Scientist: This site mixes greasy and charged side chains along its helices, so a binder has to cover hydrocarbon without stranding a buried charge. The target is a Clostridium sigma-70 family RNA polymerase sigma factor, possibly just one domain, and the binder is a nanobody.

Target: MSSRIKDKKIENIVSMYYADMQNAEAYESKVRYYNENKHRMKRDFTKEIQDIKEIVSEIRFKNKHLEEIINSLAPEEKKYVELKYKCKFSVTQIEDKMYIKDRSYYRIRKKILNHLDSALYLN

Starting nanobody: QVQLVESGGGLVQAGDSLRLSCAASGRAFSYYNLGWFRQAPGKERERVASITPVGGITDYADSVKGRFTISRDNAKRTLYLQMNTLKPEDTAVYYCAASVTAFTEYWGQGTQVTVSS

The two are predicted to dock like this:
């Protein structure tokens, strides 16, 4: 498998991870909304809250291995991963936020993709 | 747990249209990523289209862009695939799939679509 194809696959996996985590946070916020407003509402939301909590638990469980891999990254690498895949900033924006230039950017990117490649294929 | 049942497959001629439906069981349908996949004999299963739980964001395989439309009706717990301008290459068993994550987990049993020239 070419390095370019493998890199794209890894980037998709990380991007999907952050999409799942964003959904989990939004669903947790919805549970808080129901709990704060249940005394003012005509309906009992206990079943909806229970369903949402089970969904959040499933999202977090299925993403636990990748979360552990990402949390194991060095602080600079973790910042890059968040800016690139969670926030979806451009190369220029990431360089500005990390105070780096092209040479350091592509060195960090390559290092991270190699680390993730190794860690993901262990399973 | 979610159960998925596809319907609407059949034999049609090239250029025809066909609409697939996927009926889902479960209370939390609106929280699921949904998709259509297809598998021709001797080939790997491939993604055809997907739709997110919030915002209804769709994505399509290049081979079906402009011809196929995925949609969902959360009130009816139903996923649809409108297939226009069908080609013999579209012949496959079509599966609906669902997951609360971005990874597919639940599958229907499939519906056969056959497109003759």
């Amino acid at each position: 498998m070419s390095s370019r194809i493998k890199d794209k696959k890894i980037e998709n996996i990380v991007s999907m991870y952050y999409a799942d985590m964003q959904n989990a946070e939004a669903y947790e916020s919805k549970v808080r909304y129901y709990n704060e407003n249940k005394h003012r509402m005509k309906r009992d939301f206990t079943k909806e809250i229970q369903d949402i909590k089970e969904i959040v638990s499933e999202i977090r469980f299925k993403n636990k291995h990748l979360e552990e891999i990402i949390n194991s990254l060095a602080p600079e690498e973790k910042k890059y991963v968040e800016l690139k895949y969670k926030c979806k900033f451009s190369v220029t924006q990431i360089e500005d936020k990390m105070y780096i230039k092209d040479r350091s950017y592509y060195r960090i990117r390559k290092k991270i993709l190699n680390h993730l490649d190794s860690a993901l294929y262990l399973n | 747990q979610v159960q998925l049942v596809e319907s609407g497959g059949g034999l049609v001629q090239a250029g025809d249209s066909l609409r697939l439906s996927c009926a889902a069981s479960g209370r939390a349908f609106s929280y699921y990523n949904l998709g259509w996949f297809r598998q021709a004999p001797g080939k790997e299963r491939e993604r055809v289209a997907s739709i997110t739980p919030v915002g209804g964001i769709t994505d399509y395989a290049d081979s079906v862009k402009g011809r196929f439309t995925i949609s969902r009706d959360n009130a009816k717990r139903t996923l649809y695939l409108q297939m226009n301008t069908l080609k013999p290459e579209d012949t496959a068993v079509y599966y609906c799939a669902a997951s609360v994550t971005a990874f597919t987990e639940y599958w229907g049993q499939g519906t056969q679509v056959t497109v003759s020239s």

Colleague: Nothing here comes from an assay; every structure and every effect on binding is a model's prediction. Numbering runs sequentially along each chain, without an antibody scheme.

Scientist: The starting design is our incumbent. What happens with Y to W at position 31, T to R at 101 and F to W at 103?

Colleague: That design comes out far behind in the prediction. In the incumbent, Y31 of CDR1 lies against the target's Y27, I52 and I55 and hydrogen-bonds to K30. In CDR3, T101 meets target D20, I59 and K62, while F103 grazes M16 and N63. All the replacements are bulkier, so crowding is plausible, but the variant has no reliable placement to inspect.

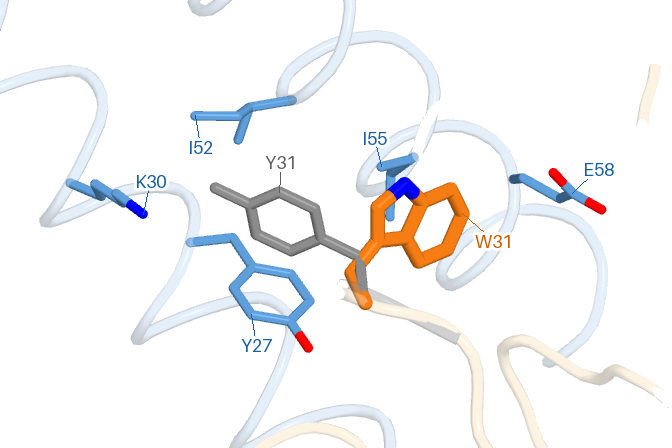
Y to W at position 31, overlaid on the earlier pose near target Y27, K30, I52 and I55, with the old side chain gray, the new orange and target residues blue. Throughout, dashed lines are the polar contacts of just the one model drawn; the discussion ignores those that don't recur across predictions.

Scientist: How about R to G at 27, Y to D at 31 and E to W at 105?

Colleague: The set is computed to be strongly unfavorable, and its pose is uncertain. It removes the salt bridges from CDR1's R27 to target D51 and from CDR3's E105 to target K62, and offers a carboxylate to the target's isoleucines. Ending E105's likely repulsion with target E58 apparently cannot compensate.

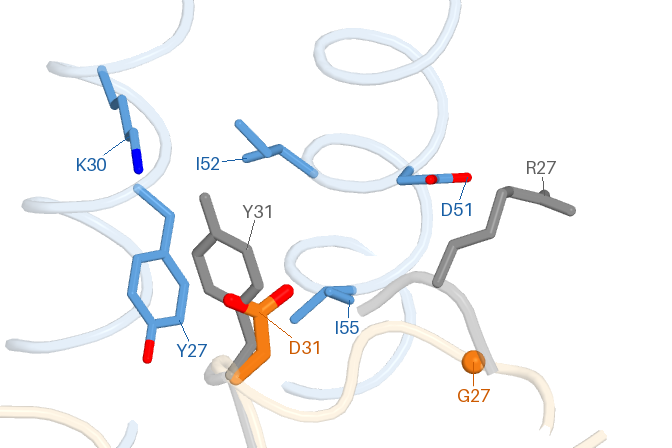
Y to D at 31 and R to G at 27, overlaid on the earlier pose near target Y27, D51, I52 and I55.

Scientist: And A to N at 102 alone?

Colleague: It is inferior by the score. A102, in CDR3, touches target M16 and hydrogen-bonds to D20 through its backbone. Asparagine could keep that bond, but no dependable pose emerges, so the cause is unclear.

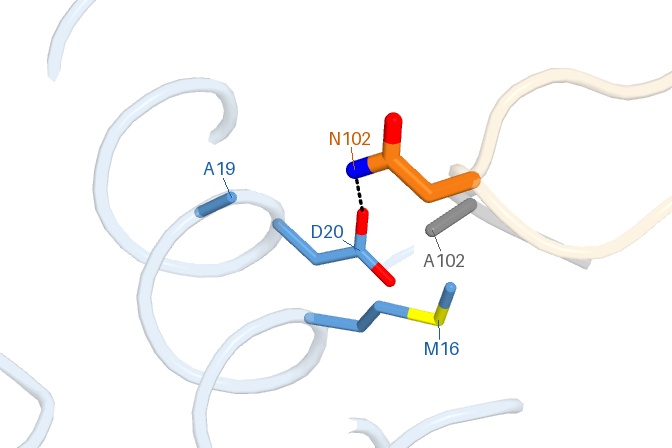
A to N at 102, beside target M16, A19 and D20.

Scientist: What about Y to N at 31, F to E at 103 and E to D at 105?

Colleague: Together they are expected to hurt badly. Two aromatic rings give way to polar groups, and the shorter acid may struggle to reach target K62. With the binding mode unresolved, those remain inferences.

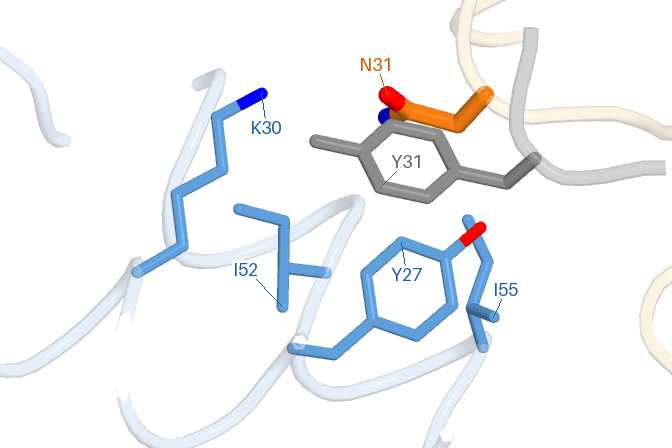
Y to N at 31, beside target Y27, K30, I52 and I55.

Scientist: Does I to S at 57 matter?

Colleague: It comes out behind in the prediction. I57, in CDR2, has no lasting contact with the target, and the variant cannot be placed reliably, so contacts offer no explanation.

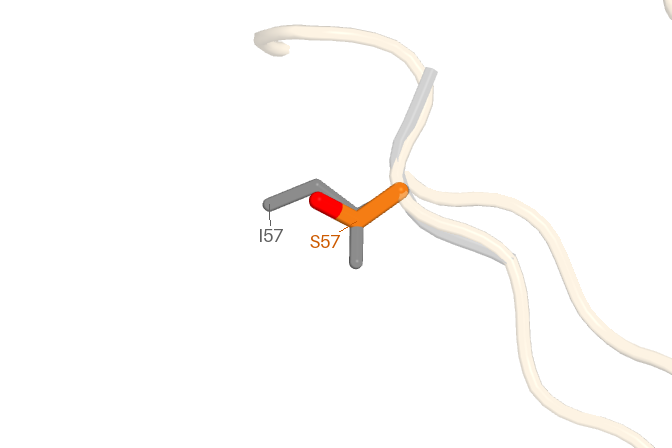
I to S at 57, overlaid on the earlier pose, with no target residue close enough to draw.

Scientist: Take T to S at 101, A to N at 102 and T to S at 104.

Colleague: This design is computed to be favorable and becomes the incumbent. S101 gives up threonine's contact with target I59, stays against K62 and hydrogen-bonds to D20. N102 keeps the M16 contact and the backbone bond to D20, adding hydrogen bonds to D20's side chain and M16's backbone. S104 reaches K62, where threonine had no steady partner. Elsewhere, the binder's Y32 settles against target I55, and its F103 against Y17 and L66.

Since asparagine alone fell behind, I infer that the slimmer serines let CDR3 seat it properly, though neither serine is isolated here.

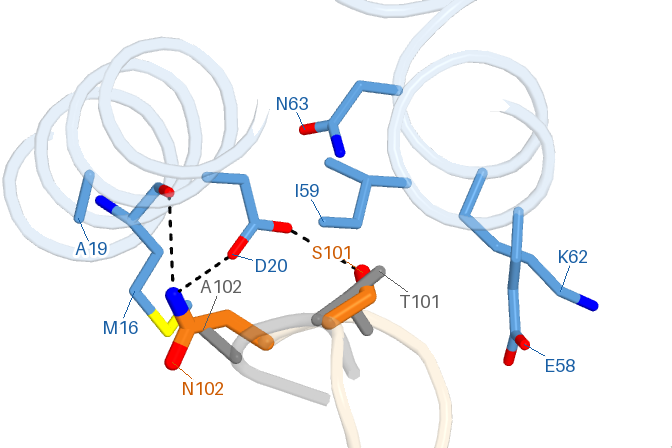
T to S at 101 and A to N at 102, near target M16, D20, I59 and K62.

Scientist: From there, what does Y to G at 32 do?

Colleague: It is far inferior by the score, with no trustworthy pose. Y32, in CDR1, covers target I55 and hydrogen-bonds to E58, a pairing suited to a ring bearing a hydroxyl. Glycine supplies neither and may also loosen the loop.

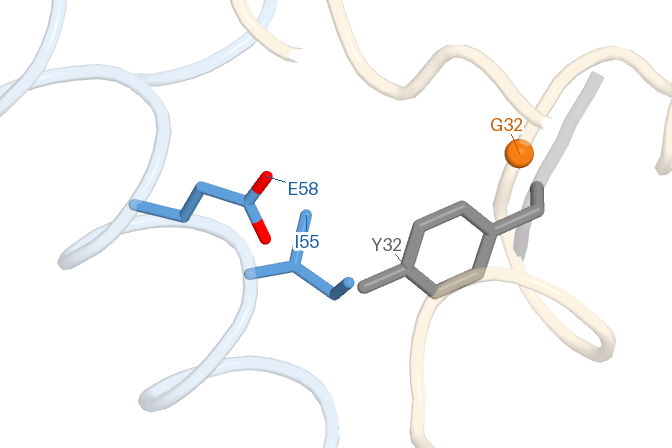
Y to G at 32, overlaid on the earlier pose near target I55 and E58.

Scientist: And N to P at 102?

Colleague: Proline is expected to hurt greatly. It lacks both the side-chain amide and the backbone NH with which N102 can donate hydrogen bonds around target M16 and D20. It could also bend CDR3, although the modelled complex is too uncertain to say.

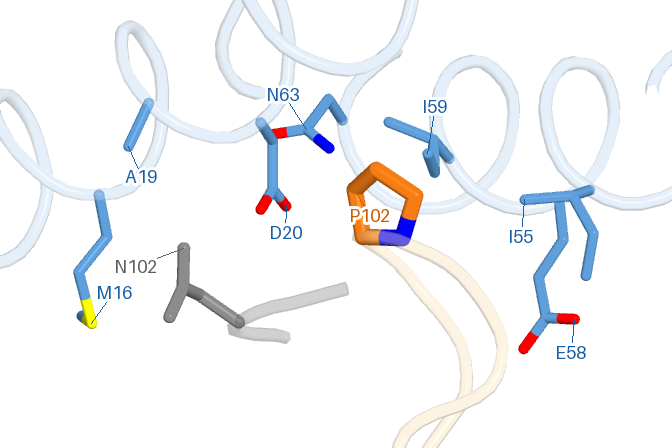
N to P at 102, overlaid on the earlier pose near target M16, A19 and D20.

Scientist: Suppose we make Y to R at 31, S to K at 101 and S to T at 104.

Colleague: The prediction puts that far behind, without a settled pose. Arginine brings charge to the target's hydrophobic I52 and I55. Lysine might pair with target D20 but would also sit near the positive K62, which S101 and S104 both touch. The blame cannot be divided.

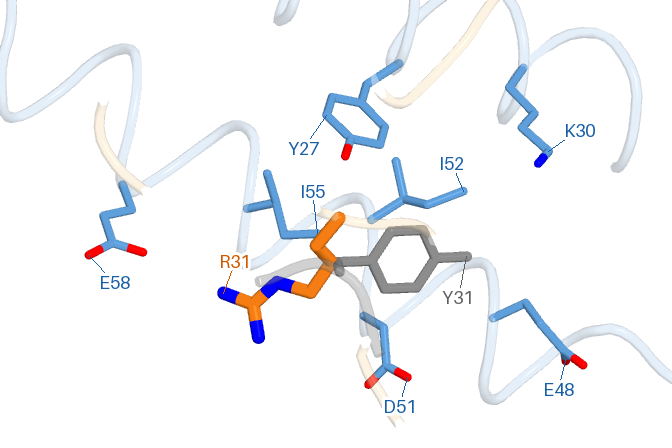
Y to R at 31, near target Y27, D51, I52 and I55.

Scientist: What of Y to K at 31, Y to Q at 32 and V to G at 100?

Colleague: They are computed to be highly unfavorable, and the placement is doubtful. V100, in CDR3, rests against target I55, E58 and I59, and both tyrosines also touch I55. Changing all three probably strips much of the nonpolar cover from that isoleucine.

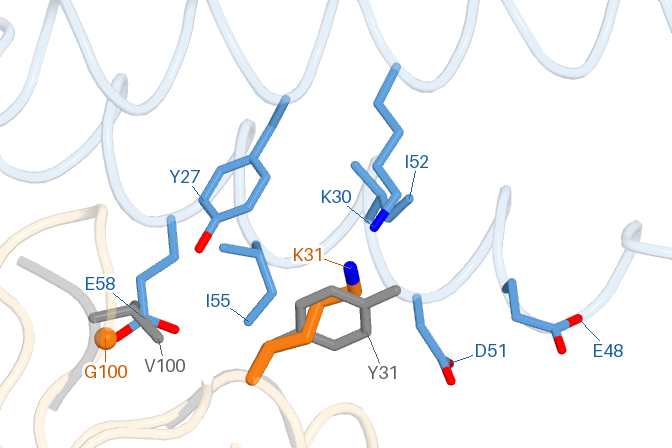
Y to K at 31 and V to G at 100, overlaid on the earlier pose near target Y27, I52, I55 and E58.

Scientist: How does I to S at 57 fare on this incumbent?

Colleague: Here it is superior by the score, and it is carried forward. Neither residue holds a steady target contact, although the binder's Y31 now also touches target D51. The same substitution lost before CDR3 changed, so any benefit seems indirect and dependent on context; the contacts do not really explain it.

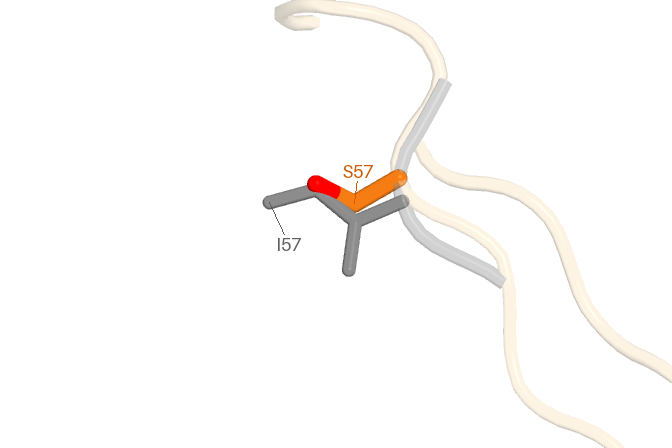
I to S at 57, with no target residue near enough to show.

Scientist: Consider Y to I at 31, N to G at 102 and S to H at 104.

Colleague: That design is far inferior by the score and yields no convincing pose. Isoleucine stays hydrophobic but lacks the broad ring that spans target Y27, D51, I52 and I55. Glycine loses N102's side-chain hydrogen bonds, and histidine adds bulk beside target K62. Any of these could contribute.

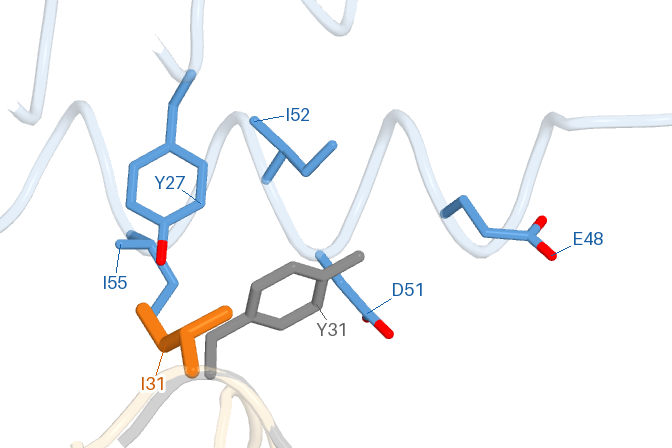
Y to I at 31, overlaid on the earlier pose near target Y27, D51, I52 and I55.

Scientist: And R to N at 27, A to R at 28 and S to G at 101?

Colleague: The combination is expected to hurt severely. In the incumbent, R27 forms salt bridges with target D51 and E54 and hydrogen-bonds to Q50, while its CDR1 neighbor A28 fits against D51 and I55. Moving the arginine along may break those bridges and crowd that spot, and glycine removes S101's hydroxyl beside target D20. No firm pose is available to check this.

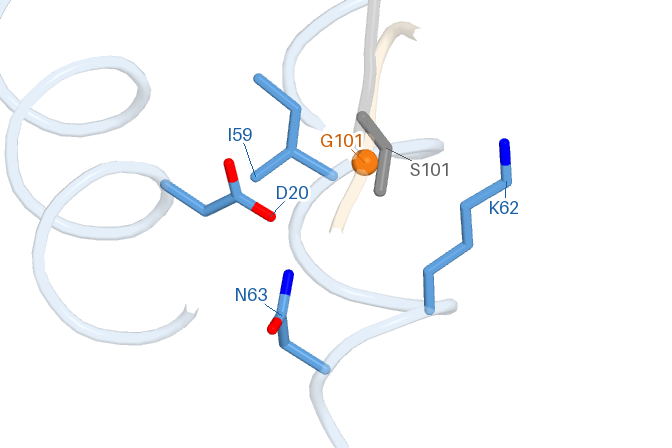
S to G at 101, near target D20, I59, K62 and N63.

Scientist: What if we revert N to A at 102?

Colleague: It comes out far behind in the prediction, with its placement uncertain. Alanine cannot make the side-chain hydrogen bonds to target D20 and the M16 backbone. It outranked asparagine in the starting loop, so the amide's value apparently depends on its surroundings.

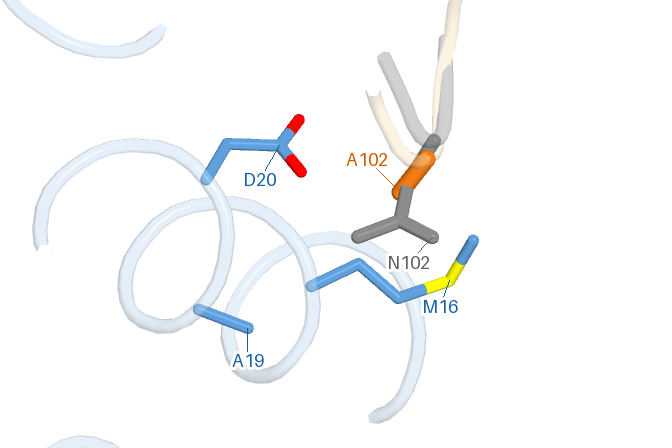
N to A at 102, beside target M16, A19 and D20.

Scientist: How about F to Y at 103?

Colleague: That is computed to be unfavorable. F103 nestles among target I13, M16, Y17 and N63. Tyrosine gains a hydrogen bond to the I13 backbone and touches L66, but loses Y17, and the binder's S101 loses its contact with K62. The hydroxyl may shift the ring and loop at a cost the new bond does not repay.

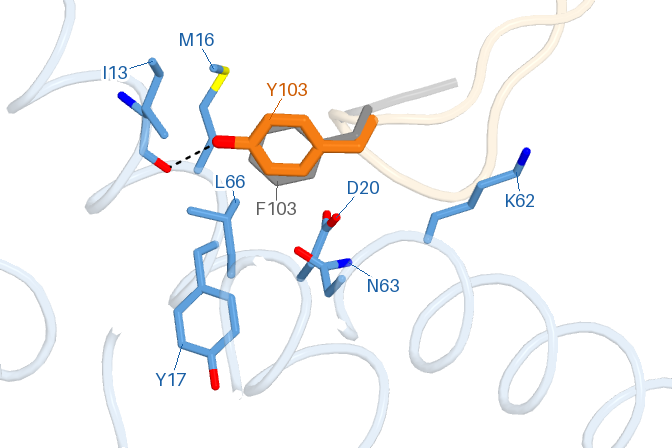
F to Y at 103, among target I13, M16, Y17, N63 and L66.

Scientist: And N to S at 102?

Colleague: Serine is inferior by the score. It still touches target M16 and keeps the backbone and side-chain hydrogen bonds to D20, but loses the bond to M16's backbone and the close fit against D20. It is probably too short to bridge both residues.

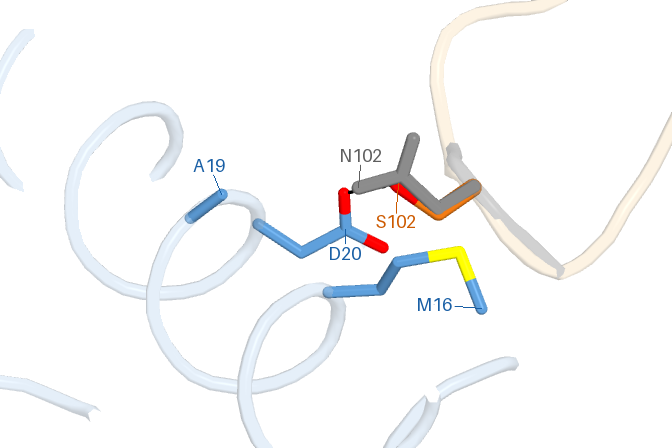
N to S at 102, beside target M16, A19 and D20.

Scientist: Which design is best overall, and what does this target want?

Colleague: The best carries I to S at 57, T to S at 101, A to N at 102 and T to S at 104. It comes out far ahead of the start in the prediction, with a moderately confident interface.

Final nanobody: QVQLVESGGGLVQAGDSLRLSCAASGRAFSYYNLGWFRQAPGKERERVASITPVGGSTDYADSVKGRFTISRDNAKRTLYLQMNTLKPEDTAVYYCAASVSNFSEYWGQGTQVTVSS

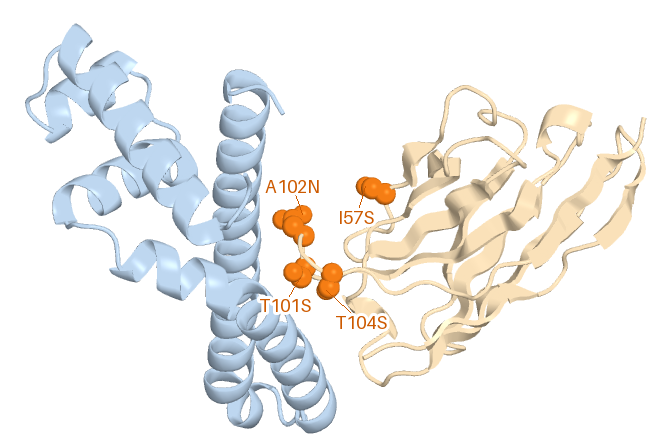
The whole final complex, with the target pale blue, the binder pale orange and the side chains that differ from the start as orange spheres.

Colleague: The predictions favor nonpolar cover around target I55 from the binder's Y31, Y32 and V100, with R27 facing the acids D51 and E54, and the hydroxyls of Y32 and Y106 meeting E58. Of these binder positions, only 32 is changed in isolation, so the others are less certain.

In CDR3, they favor asparagine at 102, bridging target M16 and D20, in the company of small serines at 101 and 104. They prefer phenylalanine to tyrosine at 103, against target I13, M16 and Y17. Serine at 57 is favored only with that revised loop. They argue against removing the CDR1 rings, putting proline or a shorter side chain at 102 in that loop and, more tentatively, adding bulk beside target K62.